A minibinder for a MarR family regulator

The target is a DNA-binding MarR family transcriptional regulator from Actinomycetes, or possibly one domain of it. The site is mostly helical, with nonpolar and charged side chains and some neighbouring loops.

Target sequence: MTGSGSDTIGDAGGETGGHPTTTLNDVVHQRVRLGILTVLQETQRADFGYLKSALELTDGNLGRHIEILEKQGLVATTKGYQGRRPRTWVEITAEGRRALAAEMKALKRLLTRFEHSEKPPAQD

Starting binder, 66 residues in three helices: QSIRELYAENSRLVIEALDAGDIKEYKRVTKEGYKKAREYLAKNRGFDLNLSDEETDKIILEELRQ

Predicted structure:
């Protein structure tokens, strides 16, 4: 009796003959948050200012996205210093790396499906 | 052009840019993708052209899930 909640793994997709795209993660799929996680995957951690500049975001916009990601456990923030200047550091978590990898994989699989029907034999 | 085709074309460009580490290209194609998506939704679904990026994402994702 694995999966003890029994509703933890069941039919997440609930499909009835269609092609569900429900494997996409809404939190990670949002383009700005996808970009944040991708930058952090390369750096492991970065300060708030670096992310803001790299992604050309405002303080408020970036802050909101970081808060959303942190609430979901995909990044962690820590307060610290660089020299005497206080800085907020953002680090991708193991869950964040898994969620990003899963999202990129799901999106690439979805796009491959669309490409295989790029020249569909019959398009009604 | 269908919403799925429009989404797939933009998403391929985004993924390619991110895989290449080309953040400038990623930002460019993301901005263009939202513009095209808003235009599509205005013409074909009756939404306003002034949707935010987050509103646009939610609507597109809901349509892809149908």

Nothing here is measured in a lab: every structure and every effect is a computed prediction. Each round makes replacements in the reference, the best design so far. Residues belong to the binder unless marked as the target's.

Problem 1. Is the T30S variant predicted to bind more tightly or more loosely than the reference?

Solution. More loosely. T30, in helix 2, rests against target R31. Serine lacks only a methyl group, but the variant cannot be placed reliably on the target, so the cause is unclear.

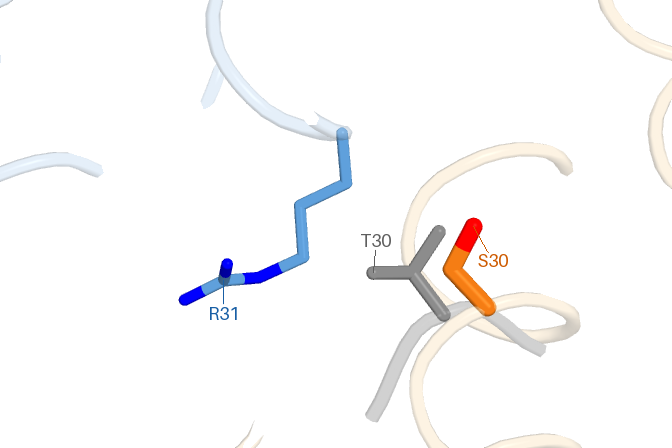
T30S beside target R31, with the old side chain gray, the new one orange and target residues blue. Only one of the repeated predictions is pictured each time, with dashes for its possible hydrogen bonds; the text goes by what most predictions agree on, which may be fewer bonds.

Problem 2. How do A8V and I15Q together affect modelled recognition of the target?

Solution. Recognition suffers. In helix 1, A8 touches target F114, and I15 lies against target M104, L107 and K108. The variant has no dependable pose. Extra bulk at 8 or a polar amide at 15 could be responsible.

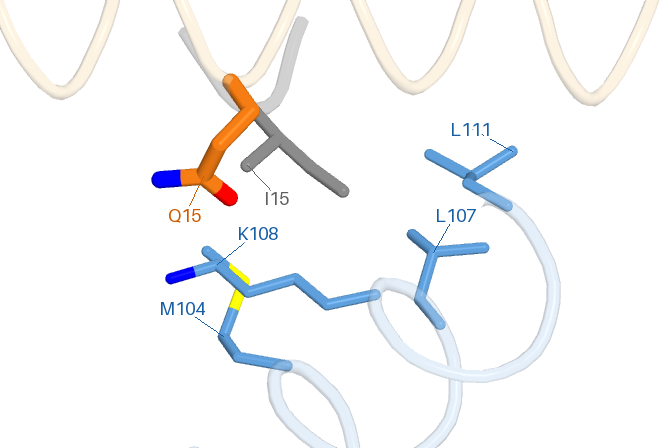
I15Q, overlaid on the reference pose, with target M104, L107, K108 and L111.

Problem 3. Weaker or stronger: predicted binding with Y7I?

Solution. Weaker. Y7, in helix 1, hydrogen-bonds to target H29 and contacts both it and target L107. Isoleucine has neither ring nor hydroxyl, which may matter, although the variant's placement is uncertain.

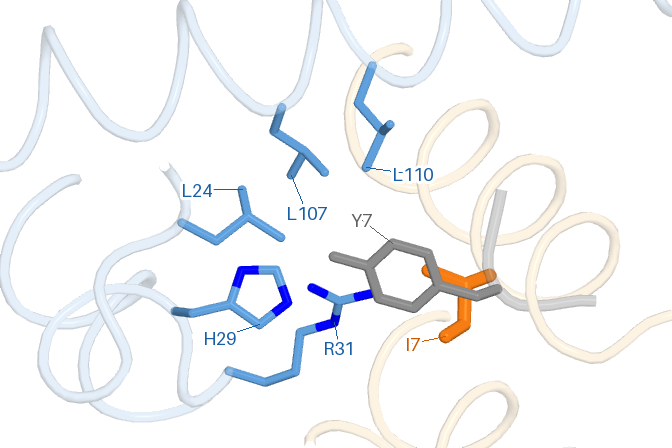
Y7I, overlaid on the reference pose, near target H29, L107 and L110.

Problem 4. Suppose Y26I and K27Y are introduced. What happens to predicted binding?

Solution. It decreases. In helix 2, Y26 hydrogen-bonds to the backbone of target R31 and covers target G35, while K27 touches target L55 and forms a salt bridge with target E56. No trustworthy complex emerges, and neither replacement can be singled out.

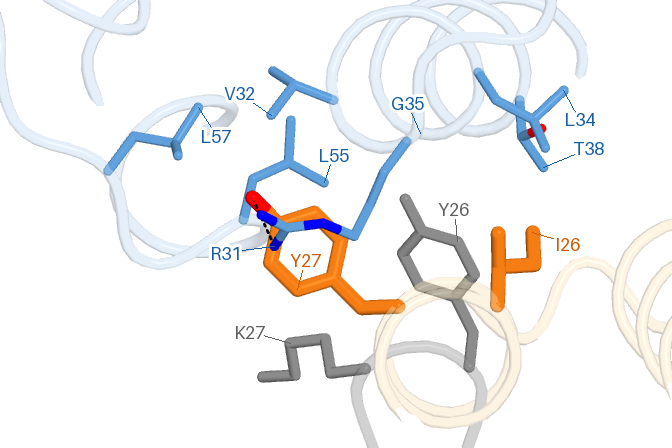
Y26I and K27Y near target R31, G35 and L55.

Problem 5. Is Y7N expected to help or hurt?

Solution. It hurts, and the pose is again uncertain. Asparagine can hydrogen-bond but is much shorter than tyrosine. With both a polar and a nonpolar substitute faring worse, the ring's size and reach probably count.

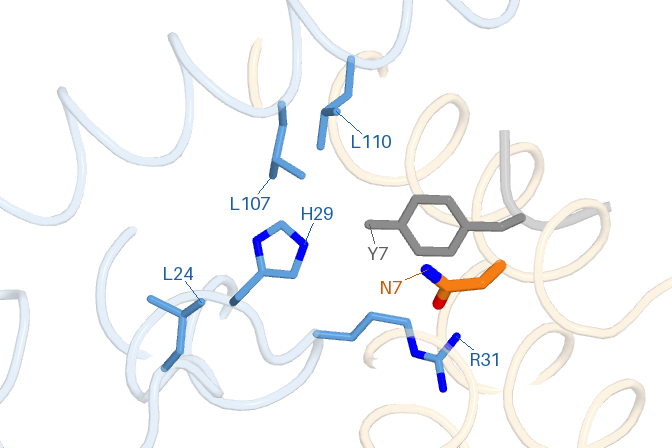
Y7N near target H29, L107 and L110.

Problem 6. Does the variant with N10Q and R65K hold less predicted affinity than the reference, or more?

Solution. It holds less. N10, in helix 1, hydrogen-bonds to target R31. R65, in helix 3, touches target T21 and pairs with the charge of target D26. Both replacements are conservative, and without a reliable pose the loss goes unexplained.

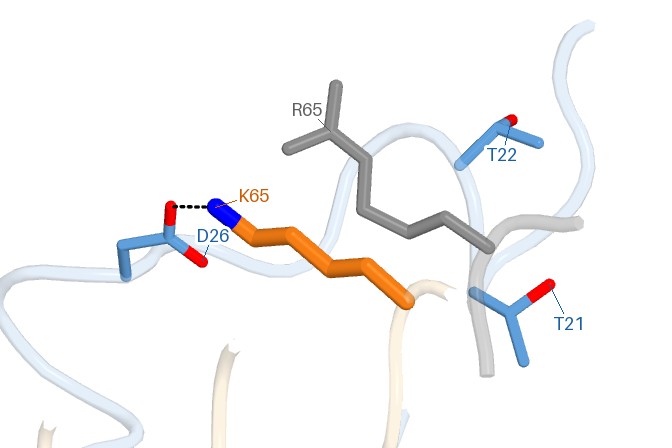
R65K near target T21, T22 and D26.

Problem 7. Would the I23G variant bind more tightly or more loosely, as modelled?

Solution. Far more loosely. I23, in helix 2, only grazes target V39 and A54, so its contacts hardly explain the drop. The variant has no settled pose, and flexible glycine may destabilise the helix.

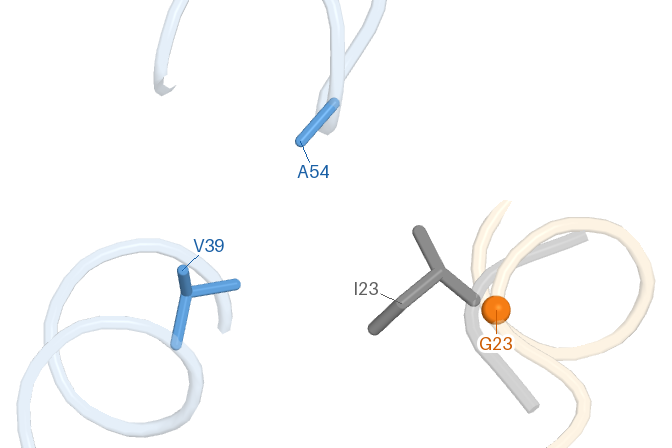
I23G, overlaid on the reference pose, with target V39 and A54.

Problem 8. What does K27V do to predicted recognition?

Solution. Recognition improves, and this variant replaces the starting design as the reference. Valine gives up the salt bridge to target E56 but still lies against target L55 and E56, suggesting that compact nonpolar contact is enough here.

Elsewhere, R12 takes over from S11 against target L111, and L61 and L64 reach target T21. The hydrogen bond from D57 to target Q30 and the salt bridge from R65 to target D26 disappear.

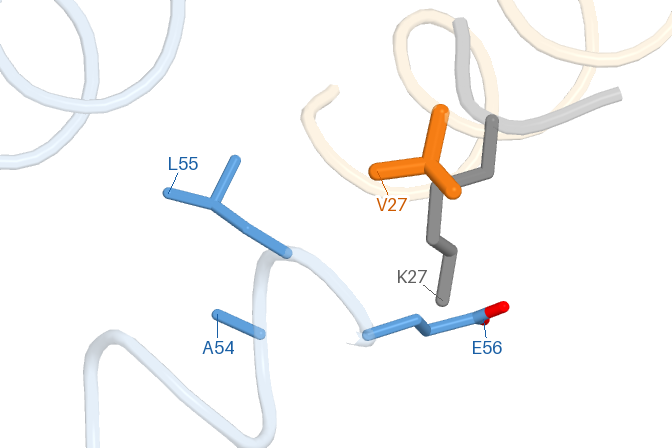
K27V beside target A54, L55 and E56.

Problem 9. Weaker or stronger: computed binding with S11L?

Solution. Much stronger, so S11L is carried forward. Serine, in helix 1, only brushes target R31, L107 and L111, whereas leucine nestles against target L107, L110 and L111. Covering these nonpolar side chains probably drives the gain.

The binder also shifts. I15 trades target M104 for target L111, and D53 forms a salt bridge with target R31, while E54 leaves target R64 and L64 leaves target T21.

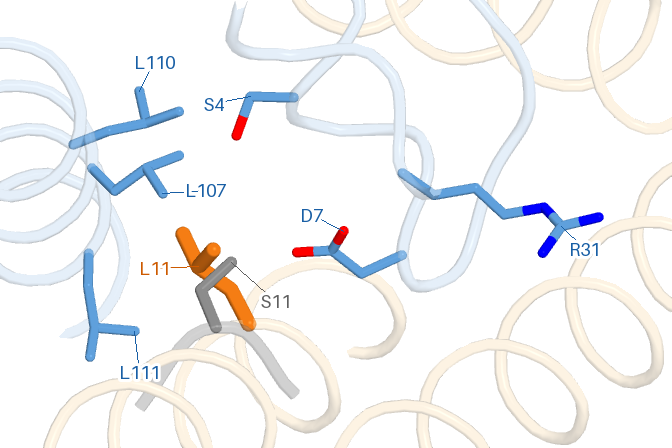
S11L with target R31, L107, L110 and L111.

Problem 10. Suppose T30S is introduced into this reference. What happens to predicted binding?

Solution. It stays about the same, and T30 is kept. The pose shifts, but serine touches target R31 as threonine does. This replacement hurts in round 1, so the methyl group may matter less with better anchoring elsewhere.

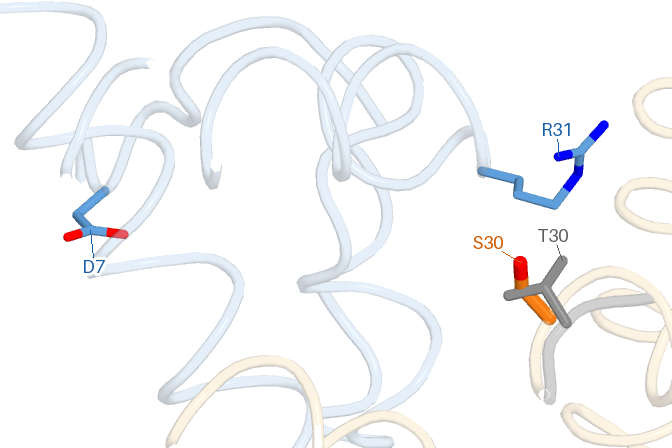
T30S with target D7 and R31.

Problem 11. Are N10R and L18V together expected to help or hurt?

Solution. They help, and both helix 1 replacements join the reference. Position 10 has no lasting target contact before or after. The smaller V18 keeps target T38 and M104 but releases target L34.

As the pose shifts, I15 regains target M104, L11 loses target L107, and hydrogen bonds form from Y26 to the backbone of target G35 and from R65 to target T21. Better seating may explain the gain, but neither replacement can take the credit alone.

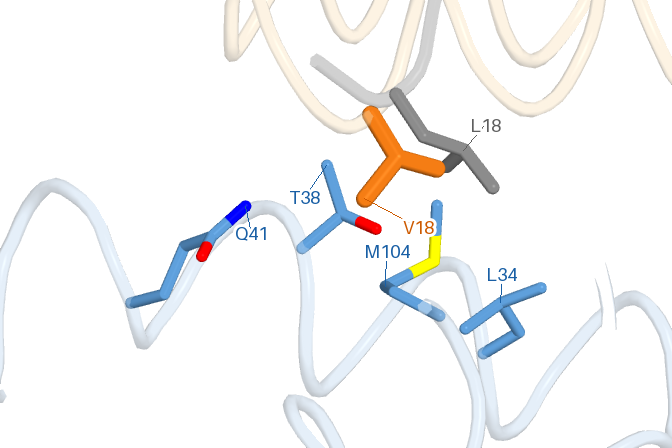
L18V with target L34, T38, Q41 and M104.

Problem 12. Does the I15N variant hold less computed affinity than the reference, or more?

Solution. It holds less. Isoleucine spans target M104, L107, K108 and L111, while asparagine loses both leucines. A polar amide seems poorly matched to this greasy patch. R65 also loses its hydrogen bond to target T21.

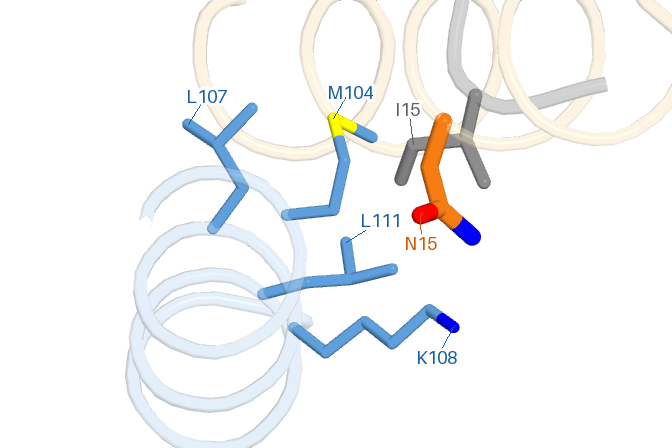
I15N with target M104, L107, K108 and L111.

Problem 13. Is the Y26R variant predicted to bind more tightly or more loosely?

Solution. Far more loosely. Tyrosine lies across target R31, L34 and G35, hydrogen-bonding to the backbone at target R31 and G35. Arginine offers just a hydrogen bond to target T38. The binder moves, and I23 loses target G35, T38 and L55. A flat ring probably suits the surface that the target's glycine leaves open.

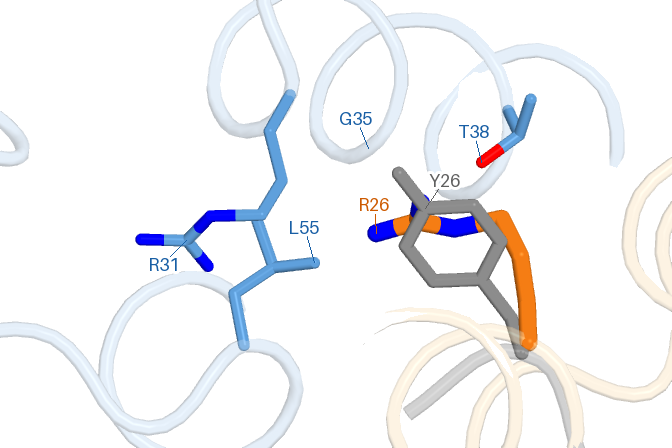
Y26R, with the old binder overlaid on the new pose, near target R31, G35, T38 and L55.

Problem 14. How do V18L and T30D together affect modelled recognition?

Solution. Recognition suffers greatly. L18 recovers target L34 and D30 adds a salt bridge to target R31. However, I23 loses target G35, and Y26 loses both target L34 and its hydrogen bond to target G35. Disturbing helix 2 may outweigh the new contacts, though either replacement could be the cause.

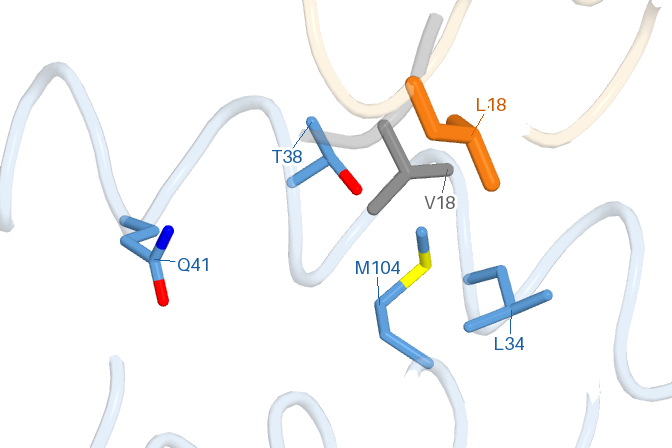
V18L with target L34, T38, Q41 and M104.

Problem 15. Weaker or stronger: predicted binding with L64Y?

Solution. Much weaker. L64, in helix 3, sits against target F114. The larger, more polar tyrosine may not fit there, but the variant's placement is too uncertain to tell.

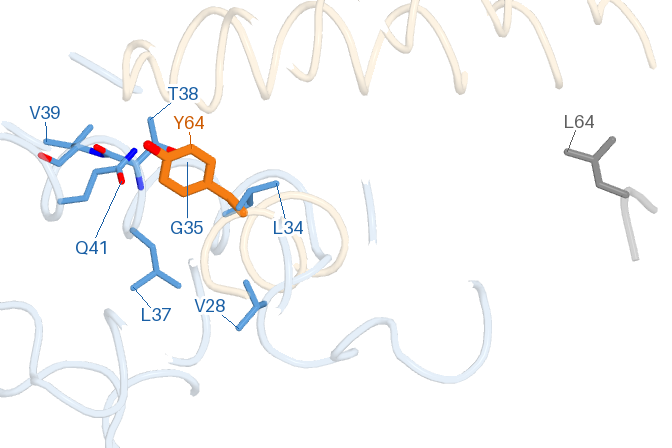
L64Y, overlaid on the reference pose, with target L34, G35, T38 and V39.

Problem 16. Suppose R4Y and D57T are introduced. What happens to predicted binding?

Solution. It decreases. In helix 1, Y4 still touches target F114 but lacks arginine's hydrogen bond to that residue's backbone. In helix 3, D57 hydrogen-bonds to target H29, which T57 scarcely reaches. Either lost bond could contribute.

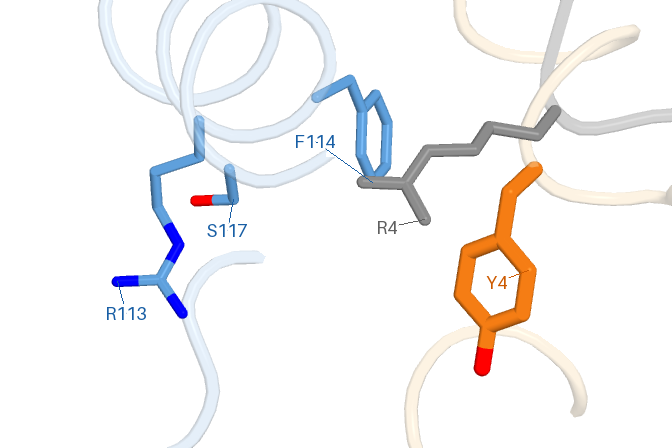
R4Y with target R113, F114 and S117.

Problem 17. Is Y34E expected to help or hurt?

Solution. It hurts badly. Y34, in helix 2, leans on target R31, whereas glutamate hardly meets it despite the opposite charge. The ring's broad surface appears more useful here than a negative charge.

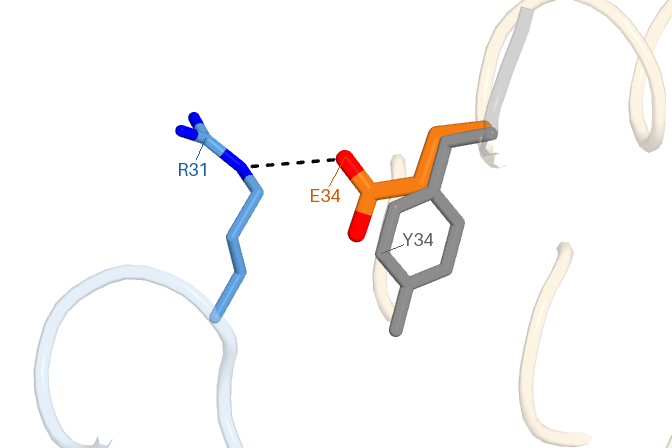
Y34E beside target R31.

The best design carries N10R, S11L, L18V and K27V. It is predicted to bind far better than the start, with a confidently modelled interface.

Final sequence: QSIRELYAERLRLVIEAVDAGDIKEYVRVTKEGYKKAREYLAKNRGFDLNLSDEETDKIILEELRQ

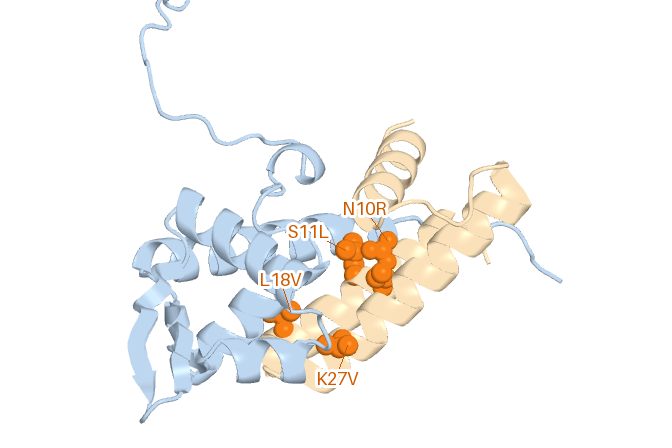
The final complex, with the target pale blue, the binder pale orange and side chains that differ from the start as orange spheres.

On helix 1, the predictions favor nonpolar side chains, L11 and I15, against the target patch of M104, L107, L110 and L111. V18, beside target T38, is favored together with R10. Tyrosine is preferred at 7, though compared only in the starting design.

On helix 2, they favor I23 against target G35, T38, V39 and L55, a compact V27 against target L55 and E56, and aromatic Y26 and Y34 around target R31. Position 30 accepts threonine or, in an improved design, serine. Target F114 is best met by L64, and the hydrogen bonds of R4 and D57 appear worth keeping.

The predictions disfavor small polar residues at 11 and 15, glycine at 23, tyrosine at 64, and the charged substitutes tried at 26 and 34. Neither variant that adds an acid near target R31 improves the design, so close packing looks a safer guide here than charge pairing alone.